The target is SUKH-1, an SMI1/KNR4 family protein from Mucilaginibacter, or possibly a single domain of it.

Target sequence: MEELEHLLTKYEFKKRVTPLKEGIIDSLRFQLPQDYRFYLENYEPFAEFIKVNFVRLWPGEELAEANDGYEFPEYRPGILGIGTNGGGEFIGIQFRKDGTHRIILSDFLNDNKEYFIEIGTSFFDMLVRLDNGREWFE

The site is a patch of helices, strands and loops where acidic side chains mix with aromatic and aliphatic ones. The binder is a nanobody.

Starting nanobody sequence: EVQLVESGGGLVQPGGSLTLSCAASGFSVSSYRMAWYRQAPGKKRELVAFISRKGITEYMDSVKGRFTISRDNAKNSVYLQMNSLRAEDTAVYYCAAKSKSLKPISWGQGTLVTVSS

A model of the two together, with the target as the first chain:
């Protein structure tokens, strides 16, 4: 967590004034990874560049509604959408059957797994990759 | 068979407007997720506007406030209203549709939009 907090401070993520209500996270389709949950509980939504890439992370209060509205449960049952890159692609957490997860980028229409681009092995790793100036992969 | 036919492309001056149309056959546009993509020479095809079956829309940031995707069930068509056009909007625009099935995206043939003074 200390390394995650360092990156969040570096990019001036704003700490929450009002705590995210715990019942909101529990209503999601997935048990959230600890680093992303820590971010959601303690920080405001983010919408800025990290080096060369724009990152918009959806508010925790709106995650369930956004995922339902973009039809993630029906079209992408193993994915929790968490944001967008502002270029027609979403950022999501892919939960795998073996209990692992990763962070992916894909467009809003194409639900073929072959087109998922891994942008992190975790929320923290995604931030590390962005901080290193890596473009959205490939 | 699913078919998508785009129309409405052309040459327009910066600041101008165009309406792209996508006529669908073989399915109801209300039952599919629909999108407009564009591809400029030498660049990858990118999603410009998306509309879910529930009517929720998403746009790339560079077109938000200028472009509007909409659906007309009576004409079985999807539209892209493009206002305040800029030179960087020059591209071939493609209509796309995706059902719940594992079948690939259905694509139209594309319509060219050129924004030039």
């Amino acid at each position: 967590m200390e390394e995650l907090e360092h990156l969040l401070t570096k990019y001036e993520f704003k700490k929450r004034v009002t705590p995210l209500k715990e019942g909101i996270i529990d209503s999601l389709r997935f048990q959230l990874p600890q680093d992303y949950r820590f971010y959601l509980e303690n920080y405001e939504p983010f919408a800025e560049f990290i080096k060369v890439n724009f990152v918009r992370l959806w508010p925790g209060e709106e995650l369930a509604e956004a995922n339902d509205g973009y039809e993630f449960p029906e079209y992408r049952p193993g994915i929790l959408g968490i944001g967008t890159n502002g270029g027609g692609e979403f950022i999501g957490i892919q939960f795998r059957k073996d209990g692992t997860h990763r962070i992916i980028l894909s467009d809003f229409l194409n639900d073929n797994k072959e087109y998922f681009i891994e942008i992190g092995t975790s929320f923290f790793d995604m931030l590390v990759r962005l901080d290193n100036g890596r473009e959205w992969f490939e | 068979e699913v078919q998508l036919v785009e129309s409405g492309g052309g040459l327009v001056q910066p600041g101008g407007s165009l309406t792209l149309s996508c006529a669908a056959s073989g399915f109801s546009v209300s039952s599919y997720r629909m999108a407009w993509y564009r591809q400029a020479p030498g660049k990858k095809r990118e999603l410009v506007a998306f509309i879910s079956r529930k009517g929720i829309t998403e746009y790339m940031d560079s077109v938000k406030g200028r472009f509007t995707i909409s659906r007309d069930n009576a004409k079985n068509s999807v539209y892209l209203q493009m206002n305040s056009l800029r030179a960087e909007d020059t591209a071939v625009y493609y209509c796309a549709a995706k059902s719940k099935s594992l079948k690939p995206i259905s694509w139209g043939q594309g319509t060219l939009v050129t924004v030039s003074s």

Residues are numbered sequentially along each chain, without an antibody numbering scheme. On the target, the site takes in a largely helical stretch from Asp68 to Arg76, a glycine-rich segment from Thr84 to Glu89, and the run from Asp107 to Asp111. All structures here are computed, and every statement about binding is a prediction from a modelled interface, not a measurement. Each variant is built on the best design so far, the current lead, and compared with it.

The first variant, Ala96→Phe at the base of the nanobody's CDR3, is predicted to impair binding severely. The alanine only grazes the target's Leu109, and with phenylalanine there is no reliable model of the complex. A large ring may simply have no room here. The starting design remains the current lead.

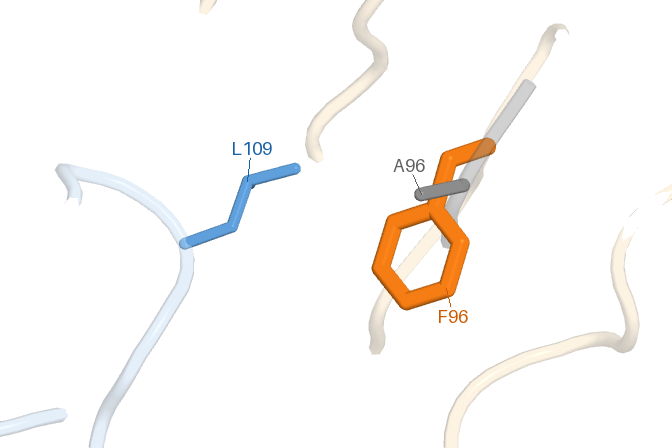
Ala96→Phe beside the target's Leu109, with the old side chain in gray, the new one in orange and target residues in blue. In every panel, a dashed line is a polar contact in that particular model; a bond that most other predictions lack is treated as absent in the text.

Phe50→Met, in CDR2, brings a large predicted loss. The phenylalanine rests against the target's Tyr70, Phe108 and Leu109, while the methionine variant cannot be placed with confidence. Methionine is also hydrophobic, but its flexible chain is probably a poor substitute for a flat ring fitted to this cluster.

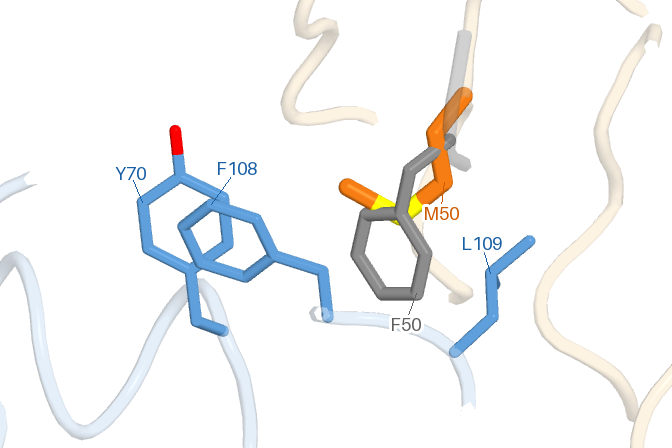
Phe50→Met with the target's Tyr70, Phe108 and Leu109.

In CDR3, Lys100→His is computed to be strongly unfavorable. The lysine lies along the target's Glu74 and Tyr75, and no dependable arrangement emerges once it is replaced. Histidine is shorter and mostly uncharged, so it may lack both the reach and the charge that suit this acidic spot.

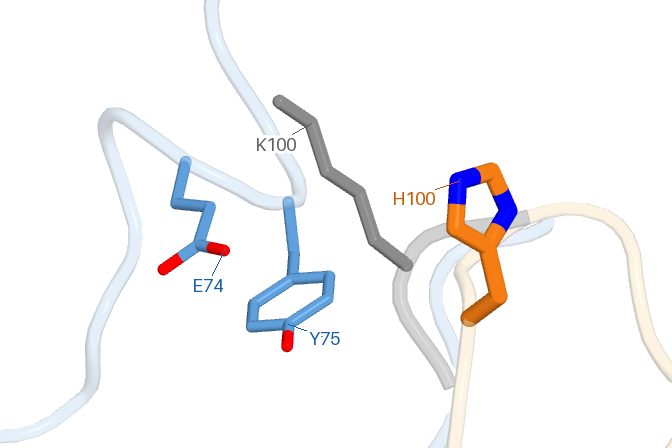
Lys100→His with the target's Glu74 and Tyr75.

Glu58→His, in CDR2, is predicted to improve binding greatly. The glutamate hydrogen-bonds to the target's Tyr70 and touches both that ring and Phe108. Histidine gives up the hydrogen bond but stays against both rings, reaches the target's Thr84 and hydrogen-bonds to the backbone of Gly87. Elsewhere, the binder's Lys54 comes up against the target's Glu71 as the binder's Arg33 leaves it.

The gain plausibly comes from linking the aromatic cluster to the glycine-rich loop, and removing a negative charge near an acidic surface may help too. This variant becomes the current lead.

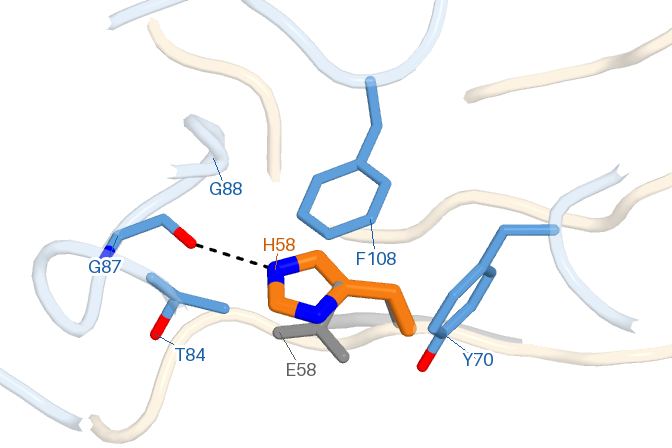
Glu58→His with the target's Tyr70, Thr84, Gly87, Gly88 and Phe108.

With His58 in place, Lys100→Val is predicted to be very harmful. Valine still touches the target's Glu74 and Tyr75, although the binder's Lys54 loses its hydrogen bond to the backbone of target Asp68 and its contact with Glu71. The contacts at position 100 do not explain the loss by themselves. Taken with the histidine result, it suggests that a long, positive side chain matters here.

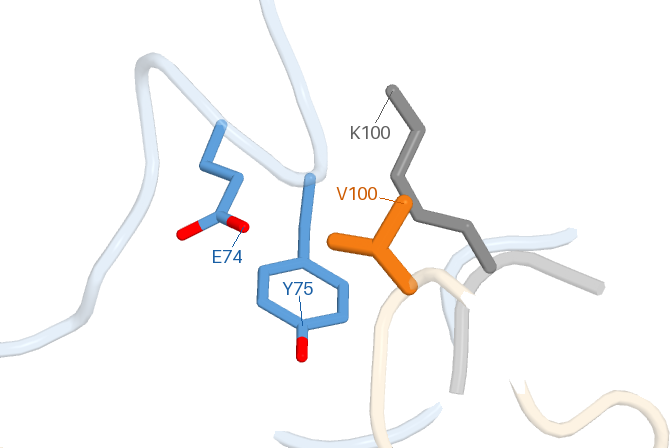
Lys100→Val with the target's Glu74 and Tyr75.

A large predicted loss follows from Arg33→Leu in CDR1. In the current lead, the arginine leans on the target's Tyr75, hydrogen-bonds to the backbone of Phe108 and Leu109, and forms a salt bridge with Asp111, despite sitting near the target's positively charged Arg76. The leucine variant yields no trustworthy complex. A purely hydrocarbon side chain presumably leaves the surrounding polar groups without a partner.

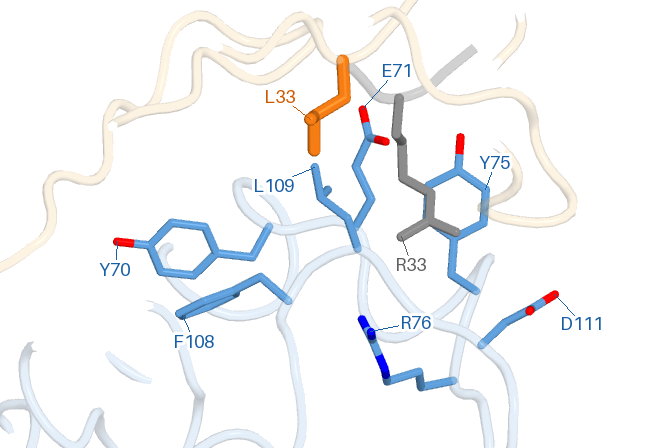
Arg33→Leu amid target residues including Tyr75, Arg76, Phe108, Leu109 and Asp111.

Ser99→Arg, in CDR3, is computed to be highly unfavorable. The serine hardly meets the target's Tyr75, whereas the arginine hydrogen-bonds to it through its own backbone. The binder's Ser101 also gains contact with the target's Asp111, but the binder's Lys100 comes away from Tyr75. The bulky side chain may rearrange the loop at a cost that the new contacts do not repay.

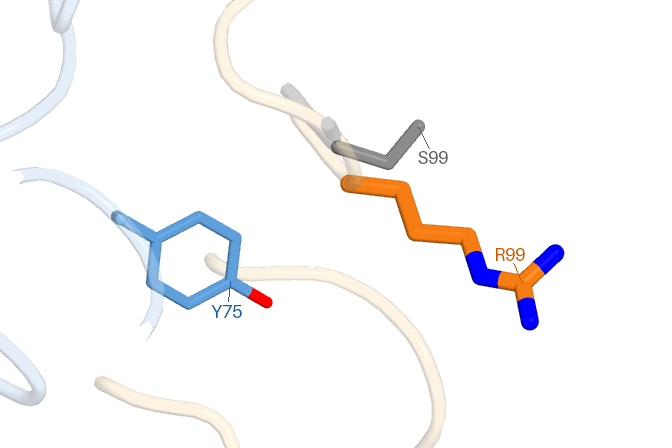
Ser99→Arg beside the target's Tyr75.

Arg53→Glu reverses a charge in CDR2 and is predicted to impair binding sharply. The arginine forms a salt bridge with the target's Glu74 and both touches and hydrogen-bonds to Tyr75, while its backbone bonds to Glu71. With glutamate, the nanobody finds no convincing position on the target. Repulsion from those target glutamates is the likely cause.

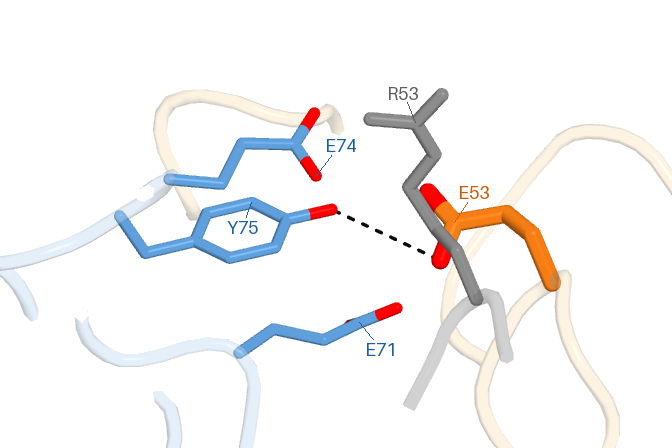
Arg53→Glu with the target's Glu71, Glu74 and Tyr75.

Phe50→Trp offers a larger aromatic side chain, and the result is a heavy predicted loss. Phenylalanine's fit against the target's Tyr70, Phe108 and Leu109 gives way to a model too uncertain to interpret. Since methionine also fares badly, this position seems to need a particular size and shape as well as hydrophobicity.

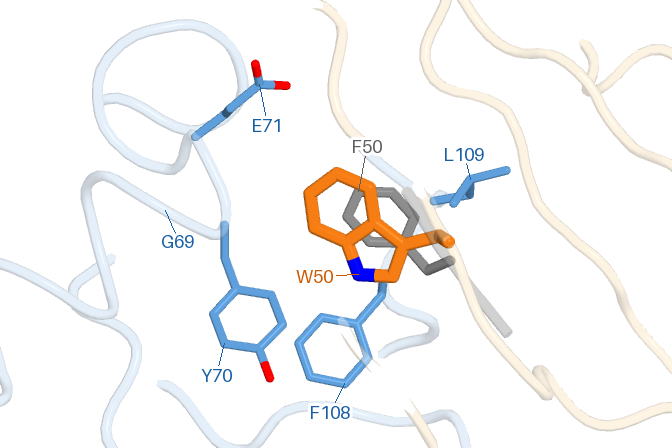
Phe50→Trp with the target's Gly69, Tyr70, Glu71, Phe108 and Leu109.

Ala35→Val, in CDR1, is predicted to be very harmful. The alanine's methyl group sits against the target's Leu109, and the valine variant has no credible bound structure. As at binder position 96, the space around Leu109 appears too tight for added bulk.

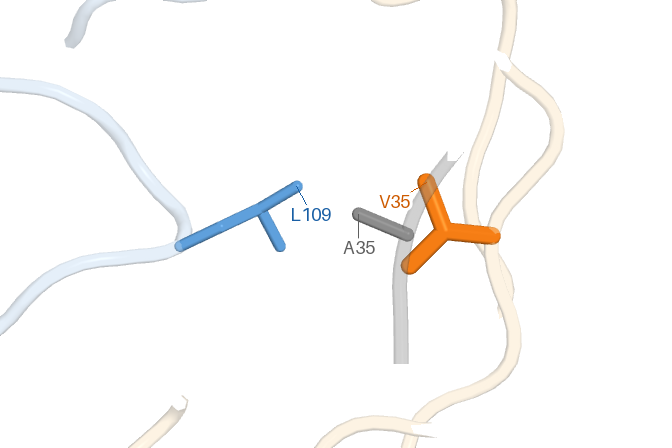
Ala35→Val beside the target's Leu109.

Thr57→Ile, in CDR2, gives a predicted gain. Either residue hydrogen-bonds to the target's Tyr70 through its own backbone, so the local contacts do not account for the difference. Farther away, the binder's Arg33 regains contact with the target's Glu71, and the backbone of binder Lys100 bonds to the target's Tyr75. Isoleucine may act indirectly, by adjusting how the nanobody sits. It joins His58 in the current lead.

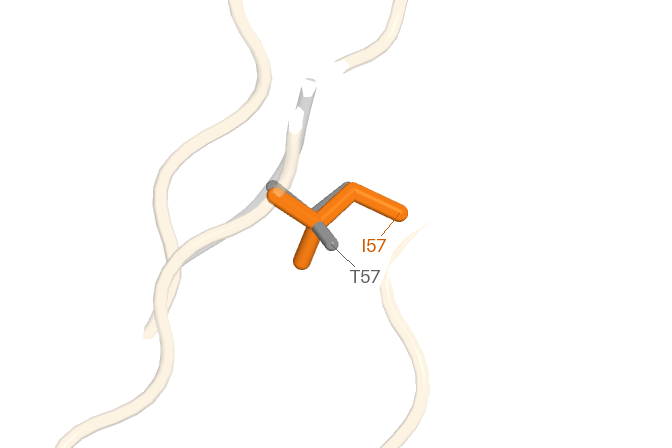
Thr57→Ile, with no target residue near enough to be drawn.

Next door, Ile56→Ala is computed to be favorable. Alanine touches the target's Gly69 and Tyr70 just as isoleucine does, and the binder's Arg33 again loses contact with the target's Glu71. No new contact explains the gain, though shedding a branched side chain might let CDR2 settle more comfortably against the helix. The current lead now carries Ala56, Ile57 and His58.

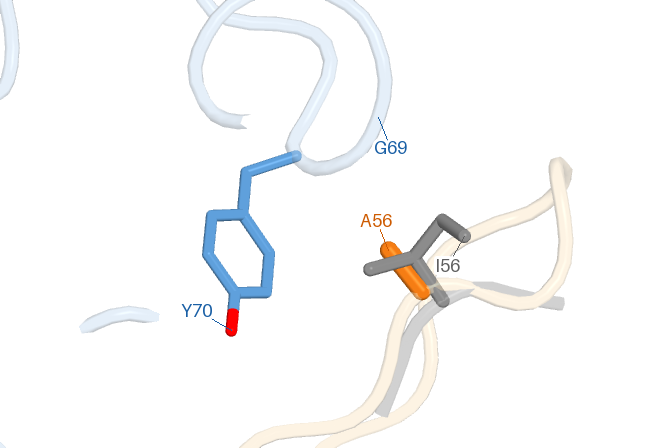
Ile56→Ala with the target's Gly69 and Tyr70.

Arg33→Gln is predicted to be harmless, leaving binding about level. Glutamine stays against the target's Tyr75 and hydrogen-bonds to Glu71. It gives up the salt bridge to Asp111 and the bond to the Leu109 backbone, but also removes a positive charge from beside the target's Arg76.

The neighbors adjust as well. The binder's Lys98, Ser99 and Ser101 all gain contacts with the target's Tyr75, while binder Arg53 loses its hydrogen bond to that tyrosine and binder Lys100 loses a salt bridge to the target's Glu74. These trades appear to cancel. Set against the leucine result, this suggests that position 33 needs hydrogen bonding more than charge. The current lead keeps its arginine.

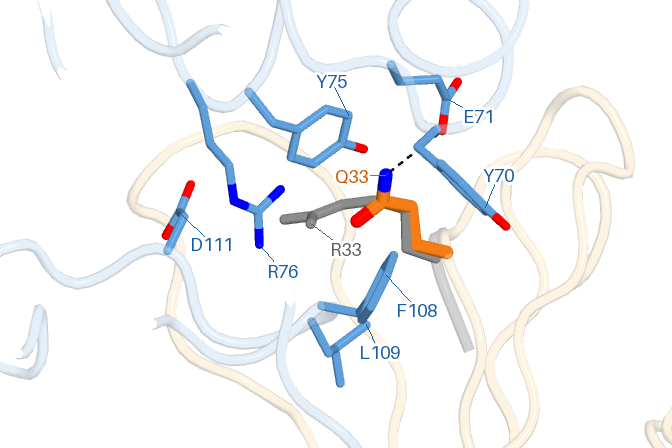
Arg33→Gln amid target residues including Glu71, Tyr75, Arg76, Leu109 and Asp111.

His58→Thr is predicted to impair binding greatly. Threonine still meets the target's Tyr70 and Phe108, but loses the contact with Thr84 and the hydrogen bond to the Gly87 backbone. Glutamate lacks those same interactions, which supports the idea that histidine's value lies in reaching that part of the target.

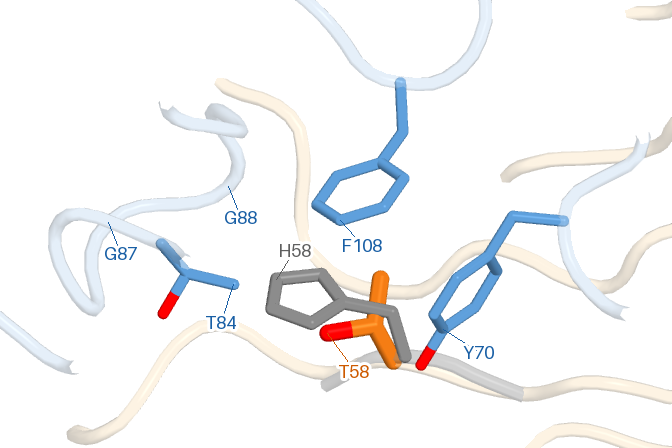
His58→Thr with the target's Tyr70, Thr84, Gly87, Gly88 and Phe108.

Ala56→Arg is computed to be roughly neutral. Arginine keeps the contacts with the target's Gly69 and Tyr70 and extends to Ala66, while the binder's Leu47 picks up the target's Phe108. Because so large a residue is tolerated, alanine's advantage over isoleucine is unlikely to be about size alone, and branching close to the backbone is a more plausible factor. Alanine stays.

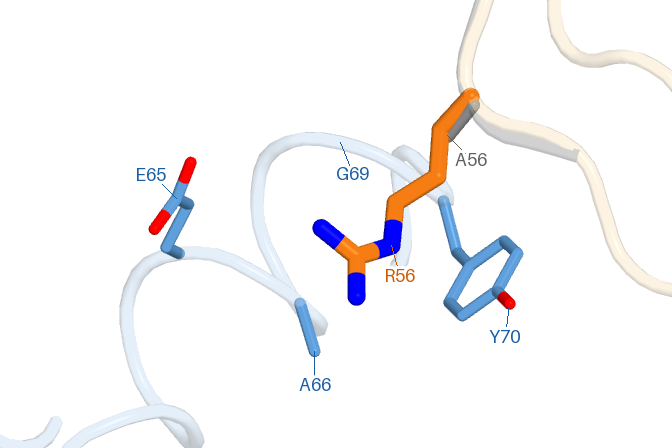
Ala56→Arg with the target's Glu65, Ala66, Gly69 and Tyr70.

The best design overall combines three adjacent CDR2 changes, Ile56→Ala, Thr57→Ile and Glu58→His, and is predicted to bind far better than the starting nanobody.

Final nanobody sequence: EVQLVESGGGLVQPGGSLTLSCAASGFSVSSYRMAWYRQAPGKKRELVAFISRKGAIHYMDSVKGRFTISRDNAKNSVYLQMNSLRAEDTAVYYCAAKSKSLKPISWGQGTLVTVSS

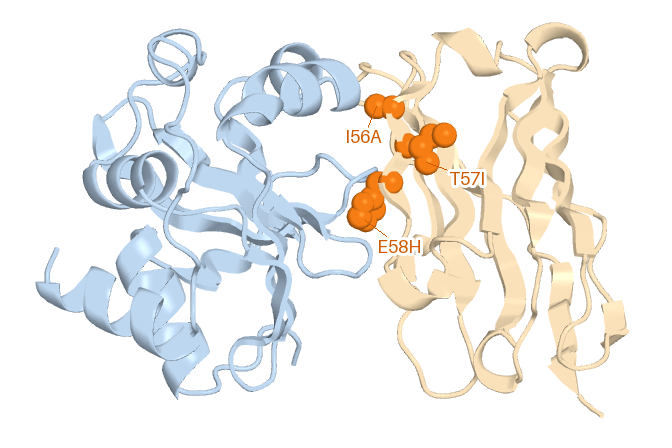
The whole final complex, with the target in pale blue, the binder in pale orange and the side chains that differ from the start as orange spheres.

The predictions favor a binder that fits closely around the target's Tyr70, Phe108 and Leu109. That means phenylalanine at binder position 50, small alanines at 35 and 96, and histidine at 58, where it can touch the aromatic rings and also bond to the glycine-rich loop. Isoleucine is preferred to threonine at 57, and either alanine or arginine suits 56.

Along the target's acidic helical stretch, the predictions favor long, positive side chains at binder positions 53 and 100, with a hydrogen-bonding residue such as arginine or glutamine at 33. The final model also pairs the binder's Tyr37, Lys44, Lys54, Asp61 and Lys98 with the target's Asp107, Glu89, Asp68, Arg56 and Asp111, respectively, though no variant tests those positions.

The changes to avoid, by these predictions, are extra bulk beside the target's Leu109, methionine or tryptophan at binder position 50, a negative charge at 53, leucine at 33, arginine at 99, and shorter, uncharged replacements for Lys100.